# Fitting a nanobody to a phage protein

The site on this phage protein poses a problem of mixed chemistry: acidic and basic side chains lie among small polar groups and exposed hydrocarbon. A binder must cover such a surface while making up for the water it strips from polar atoms.

Target sequence: MTQAERIREYYREHPAASYDEVAEVVGTTNSNVRANLAKDIKAGRCVRLEDKSYDYSPYYNHTQALTELVDWKNDNRREWVDMLTRAAEKETDSNVMRLLIKEANKLMKEVTK

Starting nanobody (VHH): EVQLVESGGGVVQPGGSLRLSCAASGFTLPPPATYWYRQAAGIERELIARIEMDGRTLYVDSVKGRFTISRDNSENTMYLQMNSLRAEDTGLYYCAALGFPLGHLRYIKYWGQGTLVTVSS

Folding the sequences together gives this model.
Amino acid sequence: MTQAERIREYYREHPAASYDEVAEVVGTTNSNVRANLAKDIKAGRCVRLEDKSYDYSPYYNHTQALTELVDWKNDNRREWVDMLTRAAEKETDSNVMRLLIKEANKLMKEVTK
Amino acid sequence: EVQLVESGGGVVQPGGSLRLSCAASGFTLPPPATYWYRQAAGIERELIARIEMDGRTLYVDSVKGRFTISRDNSENTMYLQMNSLRAEDTGLYYCAALGFPLGHLRYIKYWGQGTLVTVSS
Repeated sequence: MTQAERIREYYREHPAASYDEVAEVVGTTNSNVRANLAKDIKAGRCVRLEDKSYDYSPYYNHTQALTELVDWKNDNRREWVDMLTRAAEKETDSNVMRLLIKEANKLMKEVTK
Repeated sequence: EVQLVESGGGVVQPGGSLRLSCAASGFTLPPPATYWYRQAAGIERELIARIEMDGRTLYVDSVKGRFTISRDNSENTMYLQMNSLRAEDTGLYYCAALGFPLGHLRYIKYWGQGTLVTVSS
């Protein structure tokens, strides 16, 4: 079981746990717990509630809508990569070409298969 | 339009019971979780129970063993059975649920209007 999954399981049972509590139980750092929460919130796997607790119910109760959201985000990233690649192919300024390829690589790293 | 409507609040003596209902309508996708919150005077609204789409439940310590959250999917209704009520259980009880409206990329939380529970002798 990955460290990320252990963090998620702990918050499922203890939605109001402090970052330090989770870090100690999982065997990681406070900052790593916060980074995992931020990634999961951005991806729609977790919702931060008004009482500052964390709800992973979207992750554990996966639906077709969540699958479609993730697929839609990845499709948009792929389209942007294709657009930047086409622009770089047409570009004659080496500095501009380098920046376009750099941005395409950045988006490529965010795509999941 | 998404709506959550609570009912079943009232006045009850300590040790008594009440059953709250939350009728849901207008959700395009089944909520991954549905909640009961309560708000006592002068205190921020607090989560007391959650039920996930798969039936998994969570309770805060102050209500464990006394309150039971349940759901009837055929009627799109969630319930909170409250037993062994105490004066400190007095407050406004809200249901809430996660929804995924068209045009949004994340779940957002919807709230009912609240139903008042008063526990007094």

All structures and outcomes here were computed, and none was confirmed by experiment. Residues are numbered sequentially along each chain, not by an antibody scheme, and mutations always belong to the binder.

## CDR2 and the surface around target Arg12

The first trial was Arg56→Phe + Leu58→Tyr. Arg56 had formed a salt bridge with target Glu13 while lying against the like-charged Arg12, and Leu58 had touched target Glu13 and Pro15. Next to the starting design, the variant was predicted to bind better, and both mutations were kept. Phe56 rested against target Arg12 and Glu13, and Tyr58 against Pro15. Relief of charge repulsion may have helped, although the two mutations were not separated.

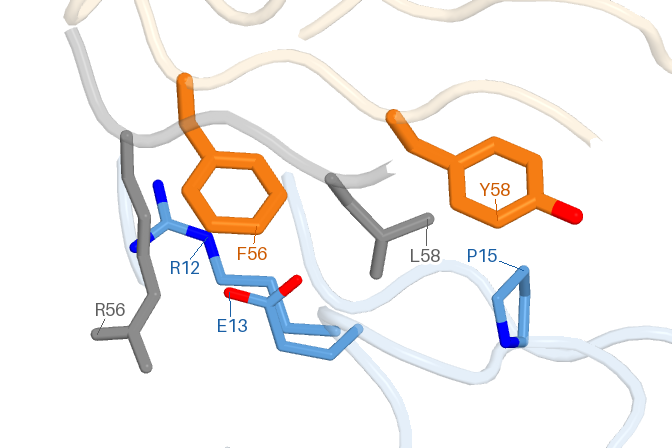
Arg56→Phe + Leu58→Tyr near target Arg12, Glu13 and Pro15, with old side chains gray, new ones orange and target residues blue. Each close-up shows one of several predicted models, with close polar atoms joined by dashes; only those that persist from model to model count as bonds in the text.

Glu52→Phe replaced a residue that made a salt bridge with target Arg12, hydrogen-bonded to Asn61, touched Ser57 and sat near the acidic Asp55. Predicted affinity fell below that of the best design so far. The variant could not be placed reliably, but a bulky ring plausibly suited these polar surroundings poorly.

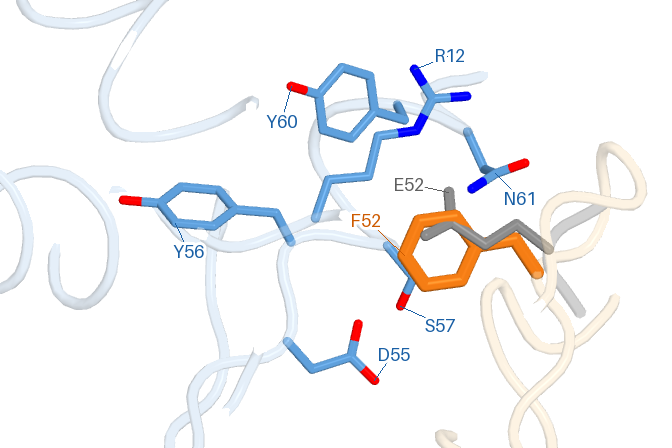
Glu52→Phe among target Arg12, Asp55, Ser57 and Asn61.

Asp54→Gly removed a side chain that paired with target Arg12 and touched Asn61. The computed comparison with the best design so far came out about even. The backbone hydrogen bond to target Asn61 survived, and the lost salt bridge apparently mattered little. Asp54 stayed, since ties were not carried forward.

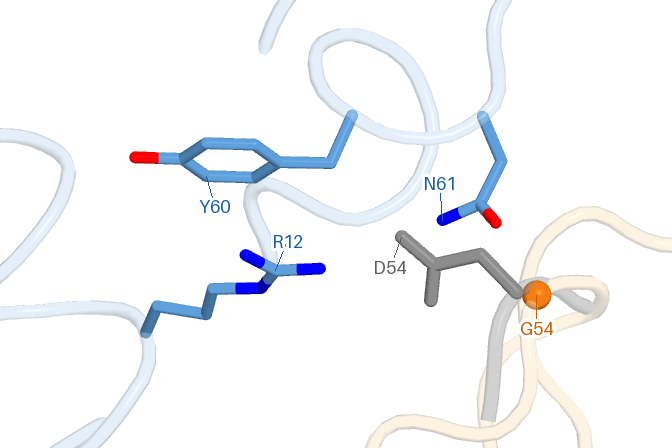
Asp54→Gly beside target Arg12, Tyr60 and Asn61.

Glu52→Thr + Met53→Val changed the glutamate paired with target Arg12 and a methionine touching target Asn61. Next to the best design so far, this variant was predicted to bind about equally well. Thr52 touched target Ser57 and Val53 touched Asn61, while the binder shifted and brought framework Tyr37 and Leu47 against target Glu50 and Leu49. These contacts may have offset the lost polar bonds.

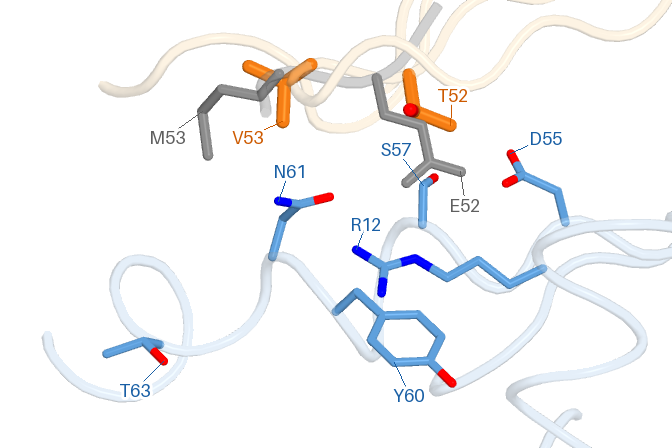
Glu52→Thr + Met53→Val near target Arg12, Ser57, Asn61 and Thr63.

## Around target Asp55, Ser57 and Val47

Ala33→Ser added a hydroxyl to a CDR1 residue that had only grazed target Asp55 and Ser57. Modelled affinity rose, and the variant became the best design so far. Ser33 hydrogen-bonded to both target residues, probably satisfying their polar groups with little added bulk.

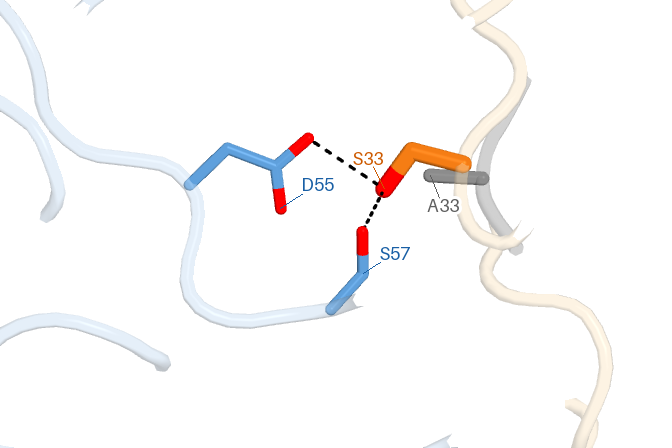
Ala33→Ser beside target Asp55 and Ser57.

Leu98→Val shortened a CDR3 side chain that rested on target Val47. Against the best design so far, the prediction was far worse. No dependable binding arrangement emerged; valine, shorter and branched closer to the backbone, may have failed to reach this nonpolar patch.

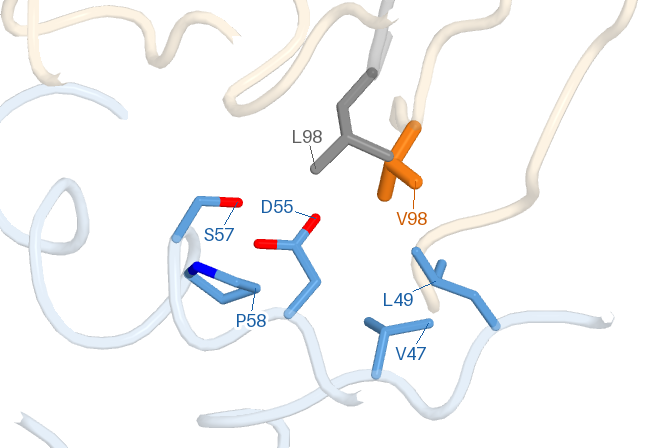
Leu98→Val near target Val47, Leu49 and Pro58.

## The target's basic side chains

Glu52→Arg + Leu105→Tyr altered the CDR2 partner of target Arg12 and a CDR3 leucine lying against target Arg77. The variant was predicted to bind far worse than the best design so far. Its placement was too uncertain to assign contacts. A positive charge facing target Arg12 was a plausible cause, but the tyrosine could also have contributed.

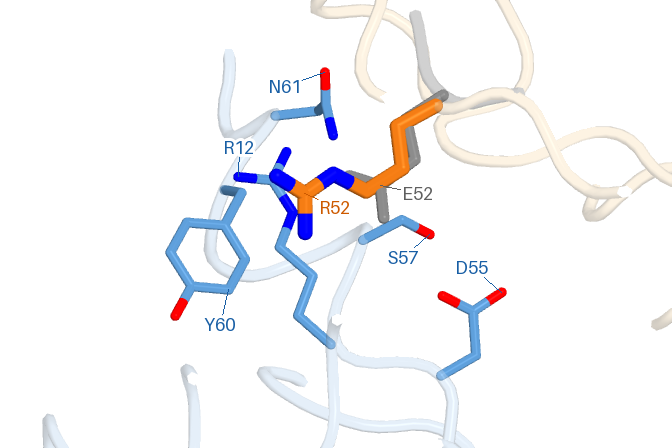
Glu52→Arg, laid onto the earlier design's pose, near target Arg12, Asp55 and Asn61.

Pro101→Leu changed a CDR3 residue whose backbone hydrogen-bonded to target Lys73. Expected affinity held steady relative to the best design so far. Leu101 found no lasting contact, and binder His104 also lost its bond to that lysine. A new contact between binder Tyr107 and target His62 may have partly compensated.

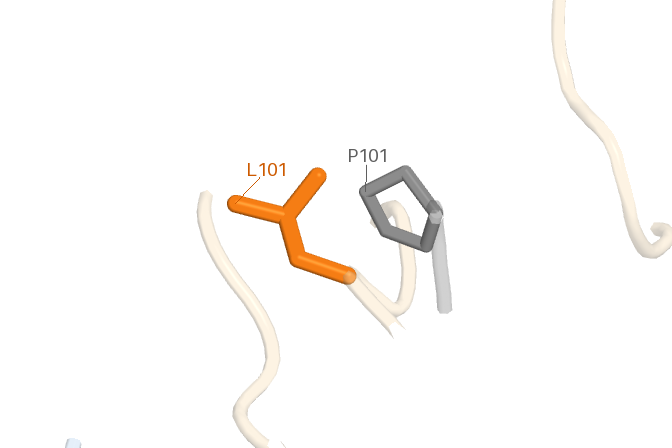
Pro101→Leu in the binder's CDR3.

Arg50→Ser shortened a CDR2 side chain that hydrogen-bonded to the backbone of target Arg12. The computed result was far worse than for the best design so far. No trustworthy pose was obtained, though serine was presumably too short to span the same gap.

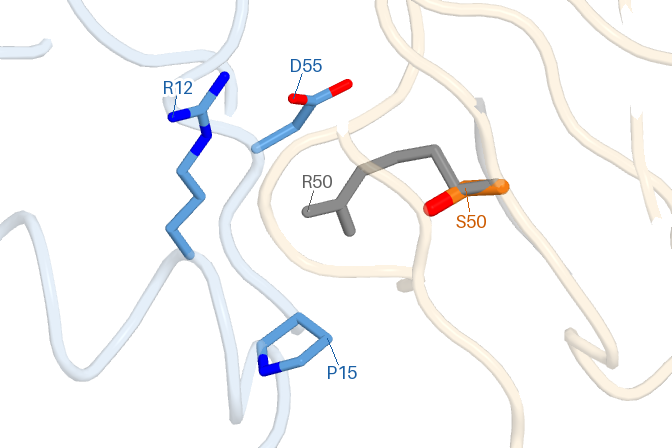
Arg50→Ser, laid onto the earlier design's pose, near target Arg12, Pro15 and Asp55.

## The end of CDR3 and target Glu50

Lys109→Gln removed the charge from a residue that formed a salt bridge with target Glu50. Next to the best design so far, the variant was predicted to bind better, and Gln109 was carried forward. The glutamine only brushed target Leu49 and Glu50, but framework Arg45 now paired with that glutamate, and binder Leu102 gained a backbone hydrogen bond to target Lys73. The lysine may have been competing with Arg45 for the same acid.

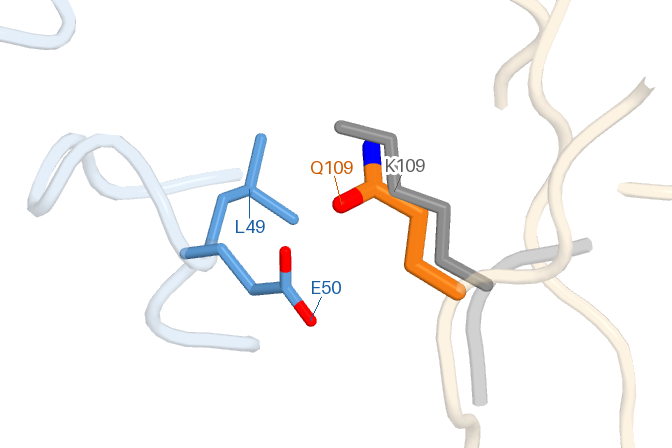
Lys109→Gln beside target Leu49 and Glu50.

## Contacts with target Asn61, Arg12 and Glu13

Met53→Leu exchanged one nonpolar CDR2 side chain for another where the binder touched target Asn61. The prediction roughly matched that for the best design so far. Leucine kept the contact, suggesting that methionine's particular shape was not required.

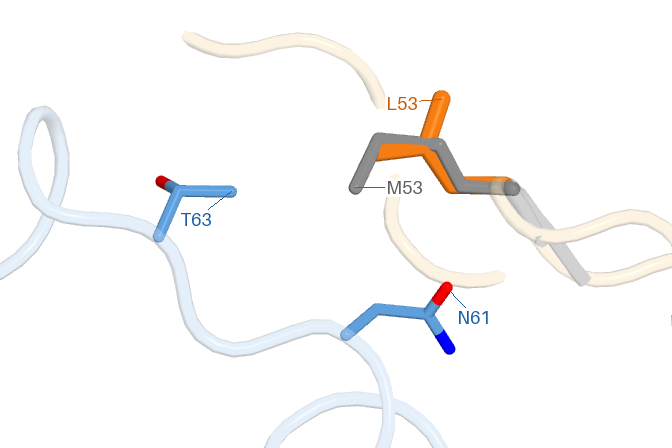
Met53→Leu near target Asn61 and Thr63.

Phe56→Met replaced the ring lying across target Arg12 and Glu13. Predicted affinity dropped relative to the best design so far. Methionine still touched the arginine but no longer the glutamate. A flat, rigid ring probably covered the hydrocarbon stems of these charged residues better than a flexible chain did.

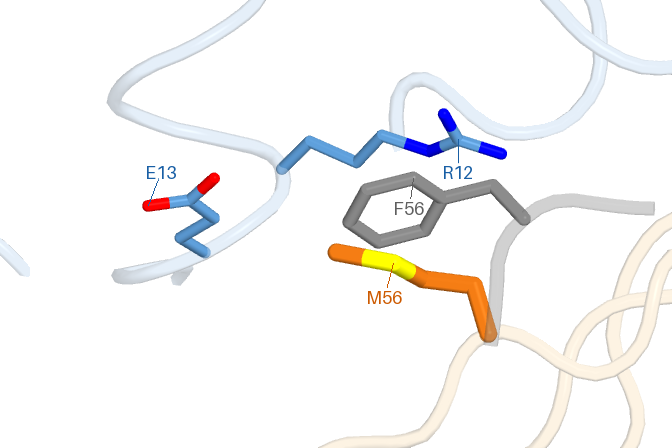
Phe56→Met beside target Arg12 and Glu13.

Pro32→Ser + Phe56→Gly removed the same ring together with a CDR1 proline that touched target Ser57 and Pro58. Against the best design so far, computed binding was far worse. Ser32 hydrogen-bonded to target Ser57, but Gly56 made no consistent contact, and binder Glu52 lost its hydrogen bond to target Asn61. A cost from losing the ring would agree with the methionine result, although the proline's share remained unknown.

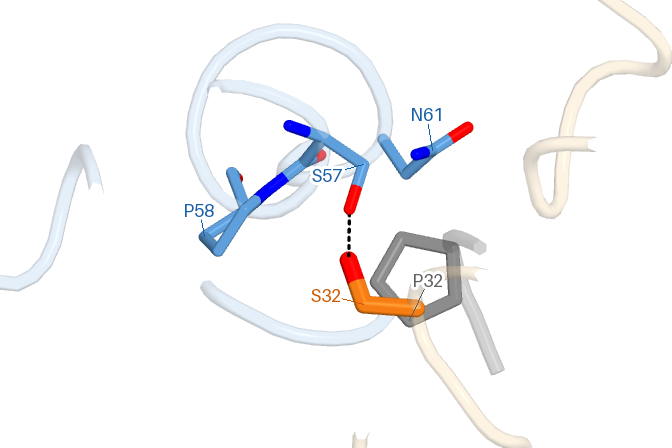
Pro32→Ser near target Ser57, Pro58 and Asn61.

## CDR1 and CDR3 over the target's strands and adjoining helix

Tyr35→Ala removed a CDR1 ring that lay against target Leu49 and Asp55 and hydrogen-bonded to the latter. The variant was predicted to bind about as well as the best design so far. Ala35 had no regular partner, and binder Arg50 lost its bond to the target backbone, but Arg50 and binder Leu47 settled against target Pro15. This rearrangement may have absorbed the loss, and it suggested that Arg50 offered more than its hydrogen bond.

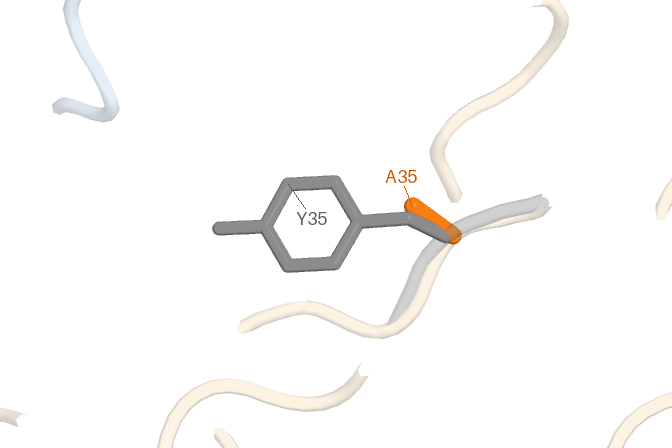
Tyr35→Ala, with the old binder laid onto the new pose.

Leu29→Phe + Leu98→Phe enlarged two leucines, the first touching target Ala65, Leu66 and Leu69, the second target Val47 and Pro58. Modelled affinity fell far below that of the best design so far. Phe98 kept the same partners, whereas Phe29 left its nonpolar patch for target Glu68, and several CDR3 contacts disappeared. Excess bulk probably disturbed the fit, though neither ring could be blamed alone.

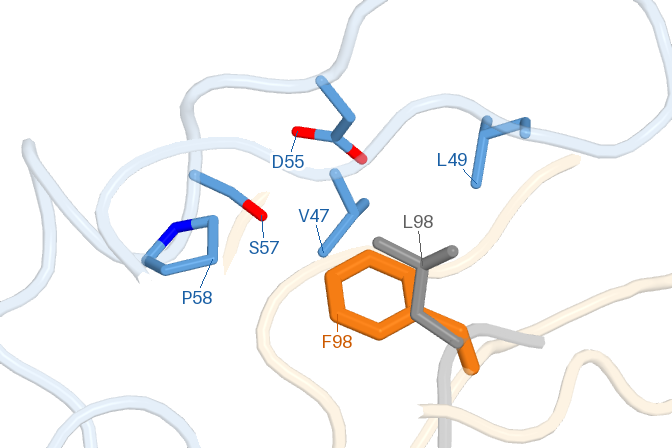
Leu98→Phe near target Val47, Leu49 and Pro58.

Ser33→Glu replaced the hydroxyl bonded to target Asp55 and Ser57 with a longer, acidic group. Compared with the best design so far, the predicted outcome was far worse. The binder's position could not be established. Glutamate likely crowded a space that had accommodated alanine and serine, while repelling target Asp55.

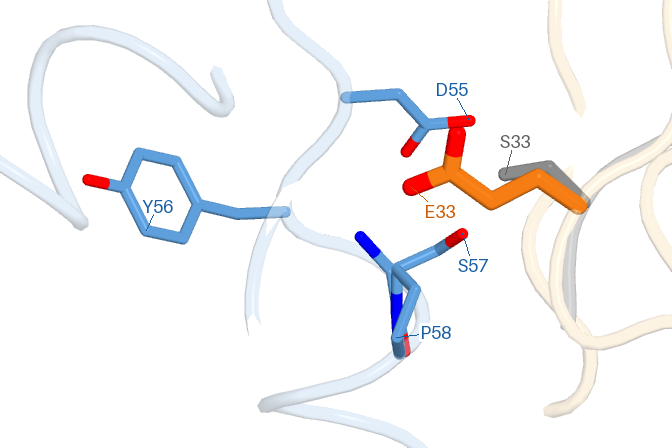
Ser33→Glu, laid onto the earlier design's pose, near target Asp55, Tyr56, Ser57 and Pro58.

## The whole interface

The best design overall carried Ala33→Ser + Arg56→Phe + Leu58→Tyr + Lys109→Gln. It was predicted to bind far better than the start, with moderate confidence in the modelled interface.

Final sequence: EVQLVESGGGVVQPGGSLRLSCAASGFTLPPPSTYWYRQAAGIERELIARIEMDGFTYYVDSVKGRFTISRDNSENTMYLQMNSLRAEDTGLYYCAALGFPLGHLRYIQYWGQGTLVTVSS

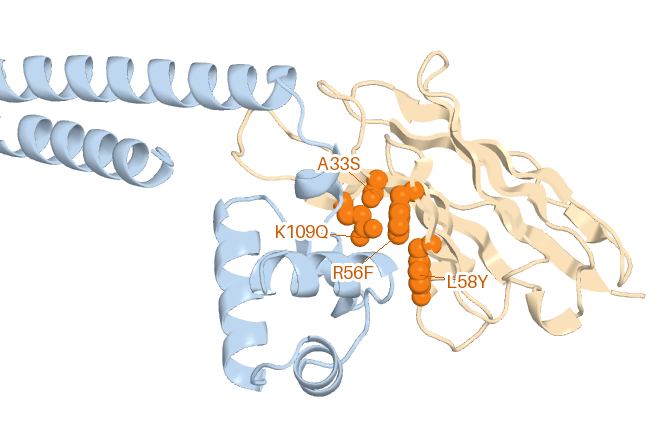
The final complex, with the target pale blue, the binder pale orange and side chains that differ from the start as orange spheres.

The predictions favored a binder with a small hydrogen-bonding side chain at position 33, facing target Asp55 and Ser57. They preferred an uncharged aromatic ring at 56 across target Arg12 and Glu13, accompanied by Tyr58, which was never tested alone. They also favored keeping the long Arg50, Leu98 against target Val47 and, less certainly, Leu29 on the nonpolar helix face. At 109, neutral glutamine was preferred to lysine, with binder Arg45 pairing with target Glu50 instead.

Binder positions 35, 53, 54 and 101 tolerated the substitutions tried, and 52 accepted threonine alongside Val53. The changes to avoid, by these predictions, were glutamate at 33, phenylalanine or probably arginine at 52, shorter side chains at 50 or 98, loss of the ring at 56, and enlarging 29 and 98 together.